# Side-chain replacements in an antibody Fv against acyl carrier protein

The target is a bacterial acyl carrier protein, a small protein that holds growing acyl chains during biosynthesis.

Target sequence: MMSNDVFEQVKEIVSPYCKNKEALESATAETSFLEDLAINSARLVDIVIDFEDEFDIEVSDDEADKIRTIGDAVTVINAKS

The binder is an antibody Fv with a heavy chain (HC) and a light chain (LC).

Starting design: VH: QVQLQESGPGLVKPSETLSLTCTVSGFGKGRNVLHWVRQAPGKGLEWLGVINTGGITLYNTPFTSRLTISVDTSKNQFSLKLSSVTAADTAVYYCARSPRSALAHWGQGTLVTVSS VL: EIVLTQSPDFQSVTPKEKVTITCRASQSVDELLHWYQQKPDQSPKLLIKHASTLESGIPSRFSGSGSGTDFTLTINSLEAEDAATYYCQQKFDSILTFGQGTKLEIK

Predicted structure:
């Protein structure tokens, strides 16, 4: 994805936490961490910390609580970059 | 780059409280997650606990009654207090940083000896 | 608690050999397994994250593989500077644990 680097970077960061690699490969902005990728809230906390480190951003607890889909993550990252 | 430096007294008497600080520089904007790890002489690595800059902690089970980890964001300092120490607590103490699942940055470590 | 058991505990190795170190987890940790190198009197150094991803600045002779419970660290052509103790570490659940370590010495 040429101009959508963040979407692909999010998928790469998520990959180690996701058993279902096929679901992640075919994921879209609507793909749910919990329901589609089976990533629970404890795992998502680790992923958000990885986002902060990779993108050099700060994600508040309130913002993190609103991240439910890959698209949500991309939106938060783009807004803070 | 992120740099971490442990400091504190090298000698602590039995039954007293071991107190260390980790000074961190080169923070990014993100929520920093700092771990404490120790290594007894000639032994392996033992994880003690973790704290974020918001003060949320998690301690390894054997240490829950004796360990306090804290942060002072105005000084970029993280602190460790371990109460009621014995000779078994003699170790090199490290602070280490993120990501939470992998420890990419480590301090140089500081040896604490528990002895009369 | 997730126990990580490394094998071997100790190995005497010759430069240019291929060296393999294993780490077995007591339950699945998916790919959330990392490898560290520790030289005498030094801090641990991250080599491999998430089972197989080489950390920046680490020589390409190091590689990692595995998922679930069985993991391998490989040094394809050992150099004298690789004499060290190697640790695996997981963060699959809330509690971080390390393997007991594998010490490599130069023969």
């Amino acid at each position: 994805m040429m101009s959508n680097d963040v979407f692909e970077q999010v998928k790469e960061i998520v990959s180690p936490y996701c058993k279902n690699k096929e679901a992640l490969e075919s994921a879209t902005a609507e793909t749910s961490f919990l329901e589609d990728l089976a990533i629970n809230s404890a795992r998502l906390v680790d992923i958000v910390i990885d986002f902060e480190d990779e993108f050099d951003i700060e994600v508040s607890d309130d913002e993190a609580d609103k991240i439910r889909t890959i698209g949500d993550a991309v939106t938060v990252i783009n807004a803070k970059s | 780059q992120v740099q971490l430096q442990e400091s504190g007294p090298g000698l602590v008497k039995p039954s007293e409280t071991l107190s260390l600080t980790c000074t961190v520089s080169g923070f990014g904007k993100g929520r920093n997650v700092l771990h404490w790890v120790r290594q007894a002489p000639g032994k392996g690595l033992e994880w003690l606990g973790v704290i974020n800059t918001g003060g949320i902690t998690l301690y390894n089970t054997p240490f829950t009654s004796r360990l306090t980890i804290s942060v002072d964001t105005s000084k970029n300092q993280f602190s460790l207090k371990l109460s009621s120490v014995t000779a078994a607590d003699t170790a090199v103490y490290y602070c280490a940083r993120s990501p939470r699942s992998a420890l990419a940055h480590w301090g140089q470590g500081t040896l604490v000896t528990v002895s009369s | 608690e997730i126990v990580l058991t490394q094998s071997p505990d100790f190995q005497s190795v010759t430069p240019k050999e291929k060296v393999t170190i294993t780490c077995r987890a007591s339950q699945s940790v998916d790919e959330l397994l990392h490898w560290y190198q520790q030289k005498p009197d030094q801090s641990p150094k991250l080599l491999i994250k998430h089972a197989s991803t080489l950390e920046s600045g680490i020589p390409s002779r190091f590689s990692g593989s595995g998922s679930g419970t069985d993991f391998t660290l490989t040094i394809n052509s050992l150099e004298a500077e690789d004499a060290a103790t190697y640790y695996c570490q997981q963060k699959f659940d809330s509690i971080l644990t390390f393997g007991q370590g594998t010490k490599l010495e130069i023969k």

The site spans helices and adjoining loops. In one part, Pro16 and Tyr17 offer rings to pack against, with Lys19 and Lys21 nearby. The other runs from Arg43 to Asp61 and is rich in acidic side chains.

Binder residues are marked HC or LC, and unmarked residues belong to the target. Numbering is sequential along each chain. All structures and outcomes are computed rather than measured, with each effect judged by comparing predicted interfaces. Each variant is made from the parent, the best design so far, and compared with it.

## HC p.Ser101Tyr

HC p.Ser101Tyr, in CDR-H3, is predicted to be deleterious. The small serine forms a hydrogen bond with Tyr17, whereas the tyrosine variant cannot be placed reliably on the target. The ring may be too bulky for this position, and serine stays.

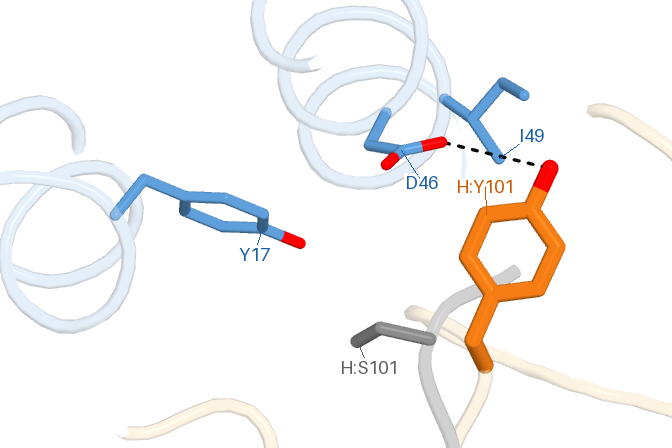
HC p.Ser101Tyr, with the old side chain in gray, the new one in orange, and target residues Tyr17, Asp46 and Ile49 in blue. In every panel, a dashed line is a polar contact in that particular model; only those that persist from model to model count as bonds in the text.

## LC p.Asp93Ser

LC p.Asp93Ser, in CDR-L3, is predicted to be neutral. Aspartate only grazes Arg43, and serine makes no lasting contact, so the charge seems to contribute little. Elsewhere, HC Val33 loses its packing against Ile49. The parent is unchanged.

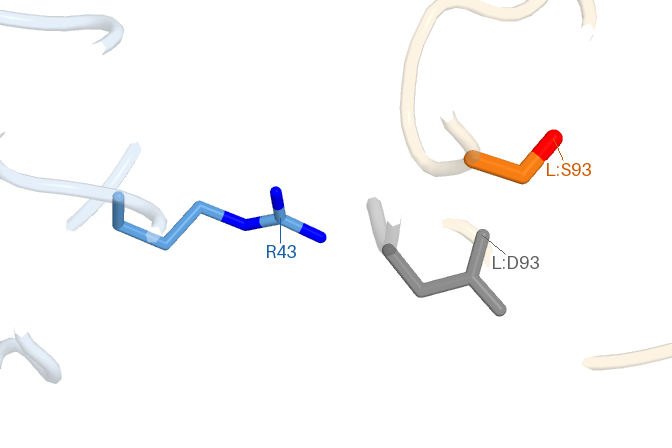
LC p.Asp93Ser beside target Arg43.

## LC p.Glu31His

With LC p.Glu31His, in CDR-L1, predicted binding is weaker. Glutamate forms a salt bridge with Lys21 that a largely uncharged histidine cannot reproduce. This is a plausible cause, although the variant's binding geometry is uncertain. Glutamate is retained.

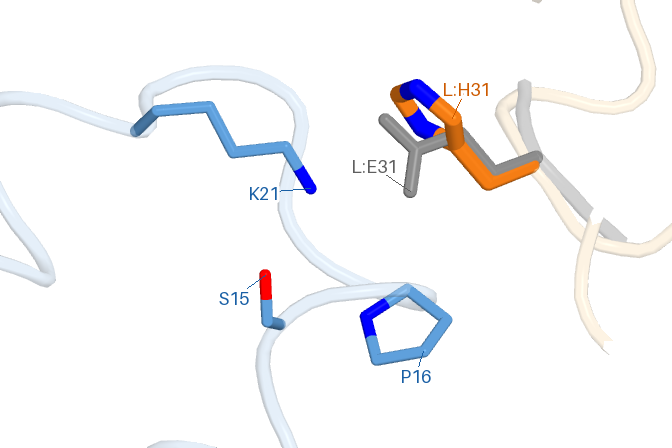
LC p.Glu31His laid onto the parent's pose, with target Ser15, Pro16 and Lys21.

## LC p.Asp30Leu

LC p.Asp30Leu, also in CDR-L1, comes out ahead in the prediction. Aspartate lies against Lys19 and forms a salt bridge with it. Leucine gives up the charge pairing but packs against both Lys19 and Tyr17. In addition, LC Glu31 gains contact with Pro16, while HC Val33 loses contact with Ile49.

Exposed salt bridges often contribute little because water competes for both charges, so covering nonpolar surface is probably worth more here. This variant becomes the parent.

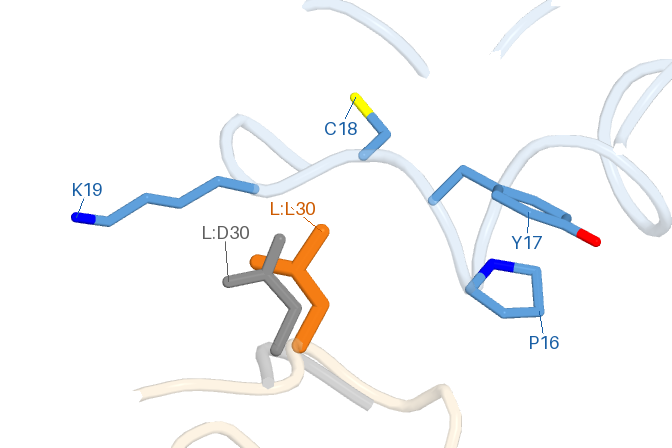
LC p.Asp30Leu with target Pro16, Tyr17, Cys18 and Lys19.

## LC p.Leu32Tyr

LC p.Leu32Tyr, in CDR-L1, is predicted to be severely damaging. Leucine rests against Pro16 and Tyr17, and with tyrosine no dependable binding arrangement emerges. A longer, rigid side chain with a polar tip may not fit against these rings. Leucine is kept.

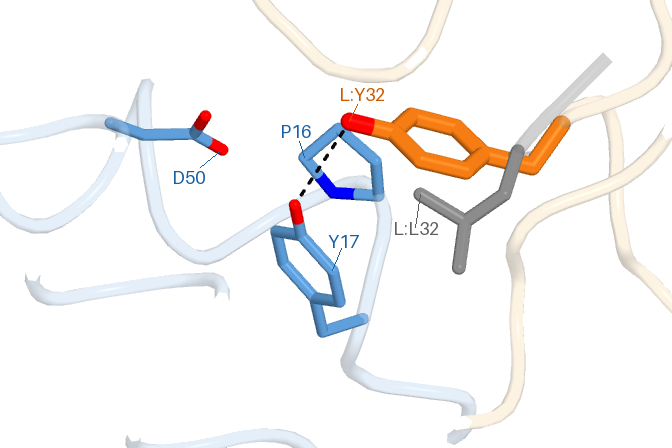
LC p.Leu32Tyr with target Pro16, Tyr17 and Asp50.

## HC p.Arg100Lys

Predicted binding is about the same with HC p.Arg100Lys, in CDR-H3. Arginine lies along Asp50 and Asp53 and forms a salt bridge with Glu54, while lysine keeps only the Asp53 contact. That particular bridge appears dispensable, perhaps because lysine still brings positive charge to an acidic surface. The parent keeps arginine.

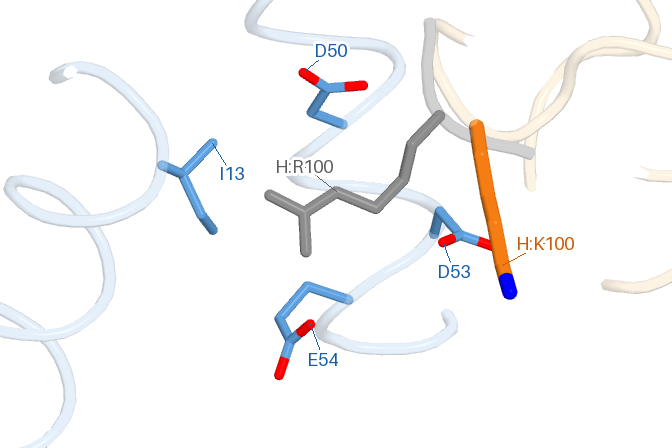
HC p.Arg100Lys with target Ile13, Asp50, Asp53 and Glu54.

## HC p.Arg31Tyr

HC p.Arg31Tyr, in CDR-H1, comes out behind in the prediction. Arginine forms a salt bridge with Asp61 and a hydrogen bond to the Val59 backbone. The variant has no well-defined placement, so its contacts are unknown, but a large, stiff ring may fit poorly where a flexible chain lay. The replacement is dropped.

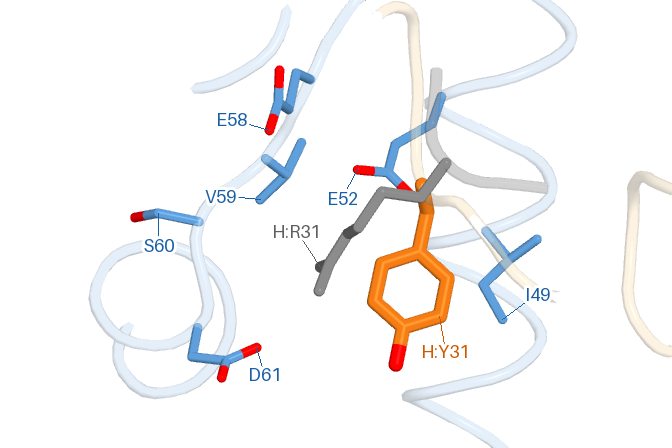
HC p.Arg31Tyr with target residues including Ile49, Glu52, Val59 and Asp61.

## HC p.Ser98Gln

With HC p.Ser98Gln, in CDR-H3, predicted binding is much stronger. Serine has no persistent contact with the target and glutamine only brushes Asp53, so direct contact does not explain an effect this large.

Elsewhere, HC Arg31 now packs against Ile49 and HC Arg100 against Ile13. Glutamine may therefore act indirectly, by adjusting how the loops sit on the target. The replacement is carried forward.

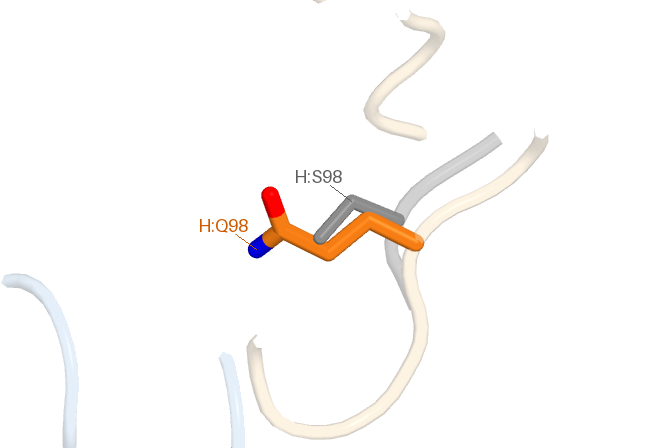
HC p.Ser98Gln, with no target residue near enough to be drawn.

## HC p.Pro99Phe

HC p.Pro99Phe, at the neighbouring position, is predicted to be beneficial. Both residues pack against Asp53, but the variant gains a hydrogen bond from the HC Ser101 backbone to Asp50. Proline restricts backbone geometry, so removing it may let the loop settle, while phenylalanine offers a broader packing face. This variant is the new parent.

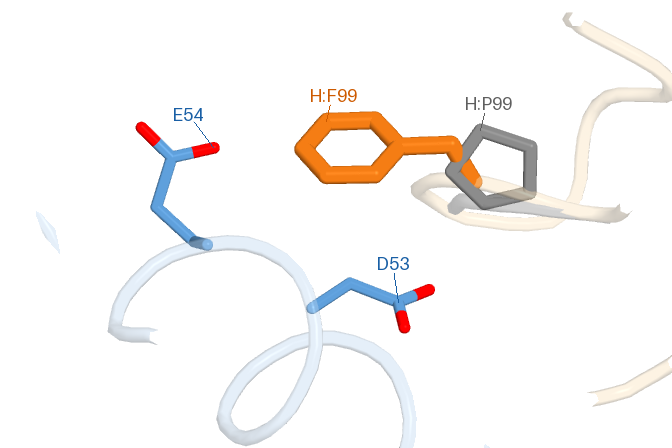
HC p.Pro99Phe with target Asp53 and Glu54.

## LC p.His50Met

LC p.His50Met, in CDR-L2, is predicted to be tolerated. Histidine contacts Pro16, and the flexible, nonpolar methionine reaches Tyr17 as well. The extra contact brings no clear advantage, so histidine stays.

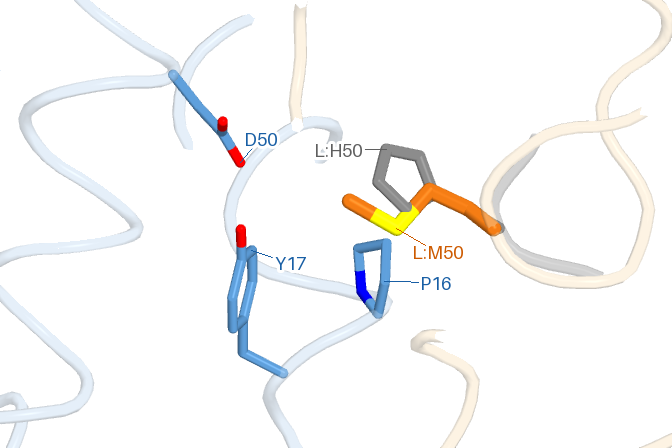
LC p.His50Met with target Pro16, Tyr17 and Asp50.

## HC p.Arg31His

HC p.Arg31His comes out level with the parent in the prediction. In this parent, arginine packs against Ile49 and Glu52, forms salt bridges with Glu52 and Asp61, and bonds to the Val59 backbone. Its own backbone bonds to Glu52. Histidine engages only Glu52, keeping the packing and backbone bond and adding a side-chain hydrogen bond.

The salt bridges thus seem inessential, which suggests that tyrosine's difficulty lies in size or shape, although the parents differ. Arginine is retained.

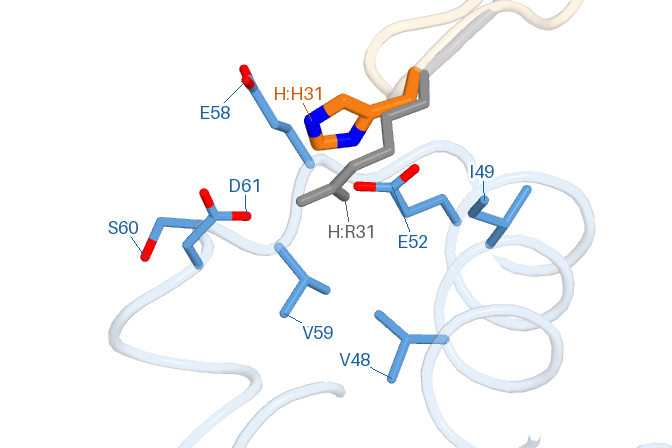
HC p.Arg31His with target residues including Ile49, Glu52, Val59 and Asp61.

## LC p.Leu32Pro

Predicted binding is weaker with LC p.Leu32Pro. Like leucine, proline touches Pro16 and Tyr17, but the heavy-chain contacts rearrange. HC Arg97 gains a salt bridge with Asp53, HC Gln98 gains a hydrogen bond to Asp46, and the HC Arg100 backbone bond moves from Asp53 to Asp50. Meanwhile, HC Arg31 loses its packing against Ile49, as does HC Arg100 against Ile13.

The shorter, constrained proline may shift the whole Fv, with the new polar contacts failing to repay the lost packing. Leucine remains.

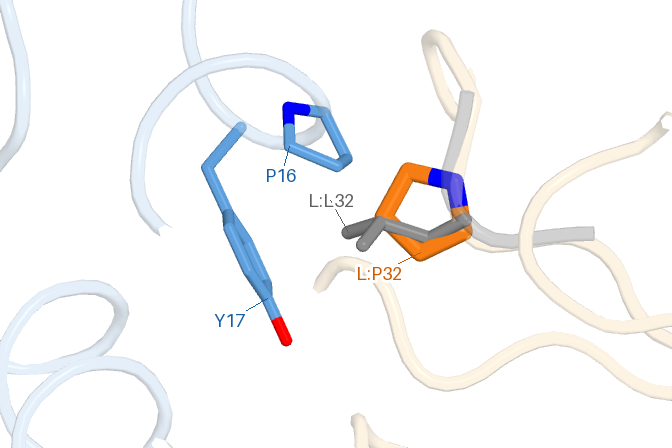
LC p.Leu32Pro with target Pro16 and Tyr17.

## HC p.Leu58Val

HC p.Leu58Val, in CDR-H2, is predicted to be neutral. Neither side chain holds a contact with the target, which probably explains the indifference. The parent stands.

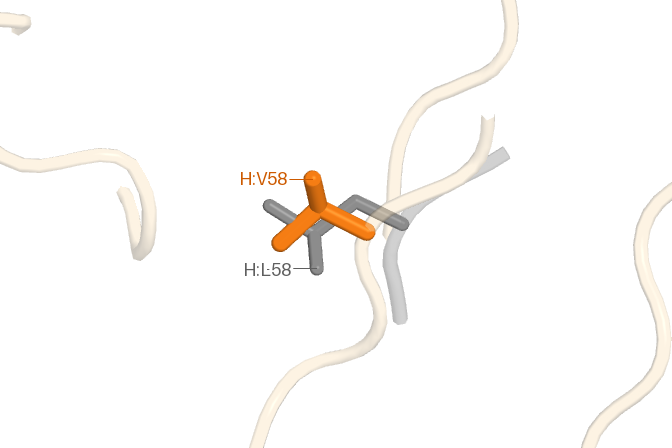
HC p.Leu58Val, with no target residue close enough to appear.

## HC p.Gly30Ser

HC p.Gly30Ser, in CDR-H1, leaves predicted binding essentially unchanged. Glycine makes a backbone-to-backbone hydrogen bond with Ile57. Serine instead lies against Glu52 and Asp53 and hydrogen-bonds to the latter. HC Arg100 gains packing against Asp53, while HC Arg31 loses its salt bridge with Asp61. The gains and losses appear to cancel, and glycine is kept.

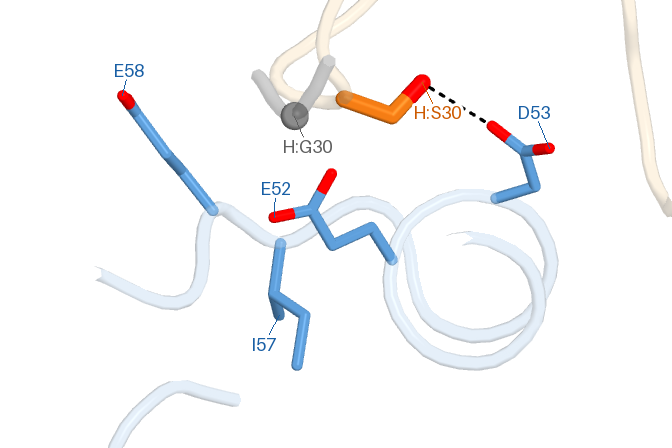
HC p.Gly30Ser with target Glu52, Asp53, Ile57 and Glu58.

## HC p.Phe99Trp

HC p.Phe99Trp is predicted to be tolerated. Tryptophan preserves phenylalanine's packing against Asp53, extends to Glu54 and donates a hydrogen bond to the Asp53 backbone. There seems to be room for the larger ring but no clear reward, so phenylalanine stays.

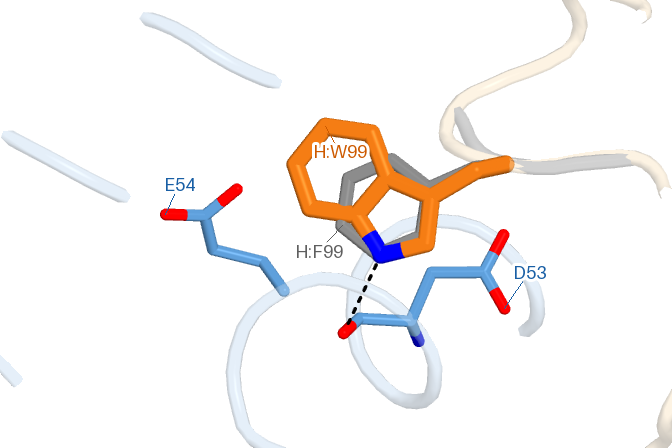
HC p.Phe99Trp with target Asp53 and Glu54.

## LC p.Phe92Ile

LC p.Phe92Ile, in CDR-L3, comes out about even in the prediction. Both residues pack against Arg43, but only phenylalanine makes a backbone hydrogen bond to it. Salt bridges gained between LC Lys91 and Asp46 and between LC Asp93 and Arg43 may compensate. The replacement is not adopted.

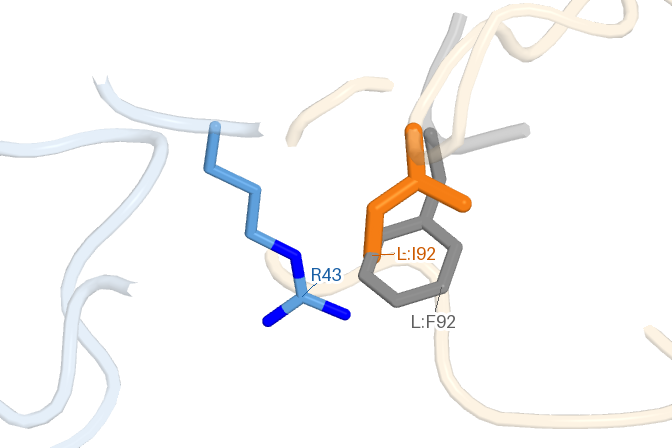
LC p.Phe92Ile beside target Arg43.

## The resulting design

The best design of the series carries LC p.Asp30Leu, HC p.Ser98Gln and HC p.Pro99Phe. Its predicted binding is much stronger than that of the starting design, and its interface is modelled with confidence.

Final design: VH: QVQLQESGPGLVKPSETLSLTCTVSGFGKGRNVLHWVRQAPGKGLEWLGVINTGGITLYNTPFTSRLTISVDTSKNQFSLKLSSVTAADTAVYYCARQFRSALAHWGQGTLVTVSS VL: EIVLTQSPDFQSVTPKEKVTITCRASQSVLELLHWYQQKPDQSPKLLIKHASTLESGIPSRFSGSGSGTDFTLTINSLEAEDAATYYCQQKFDSILTFGQGTKLEIK

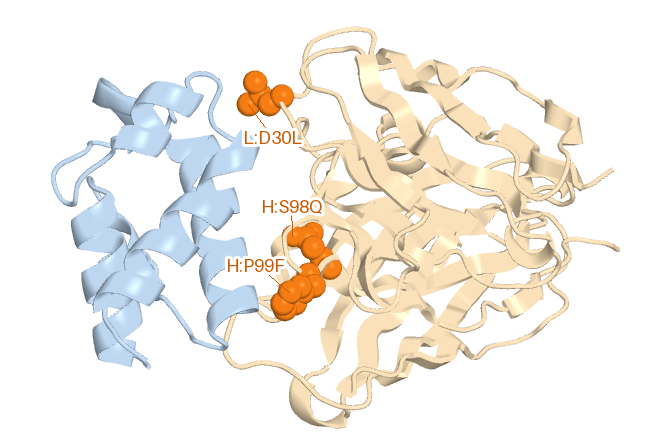
The whole final complex, with the target in pale blue, the binder in pale orange, and side chains that differ from the start as orange spheres.

## What this target wants from a binder

Around Pro16 and Tyr17, the predictions favor medium-sized nonpolar side chains, with leucine at LC positions 30 and 32. Between them, LC Glu31 supplies a negative charge for Lys21. LC position 50 accepts histidine or methionine against Pro16, and LC position 92 accepts phenylalanine or isoleucine against Arg43.

Along the acidic stretch, the predictions favor glutamine at HC position 98, an aromatic ring at 99 and a small serine at 101. Arginine or lysine serves at HC position 100, and arginine or histidine at HC position 31. Backbone hydrogen bonds from HC residues 29 to 31, 100 and 101 line this half of the interface, where individual salt bridges appear replaceable.

The replacements to avoid, on these predictions, are tyrosine at HC positions 31 and 101, histidine at LC position 31, and proline or especially tyrosine at LC position 32. Added contacts alone do not ensure stronger predicted binding, and how the loops fit the target seems to matter more.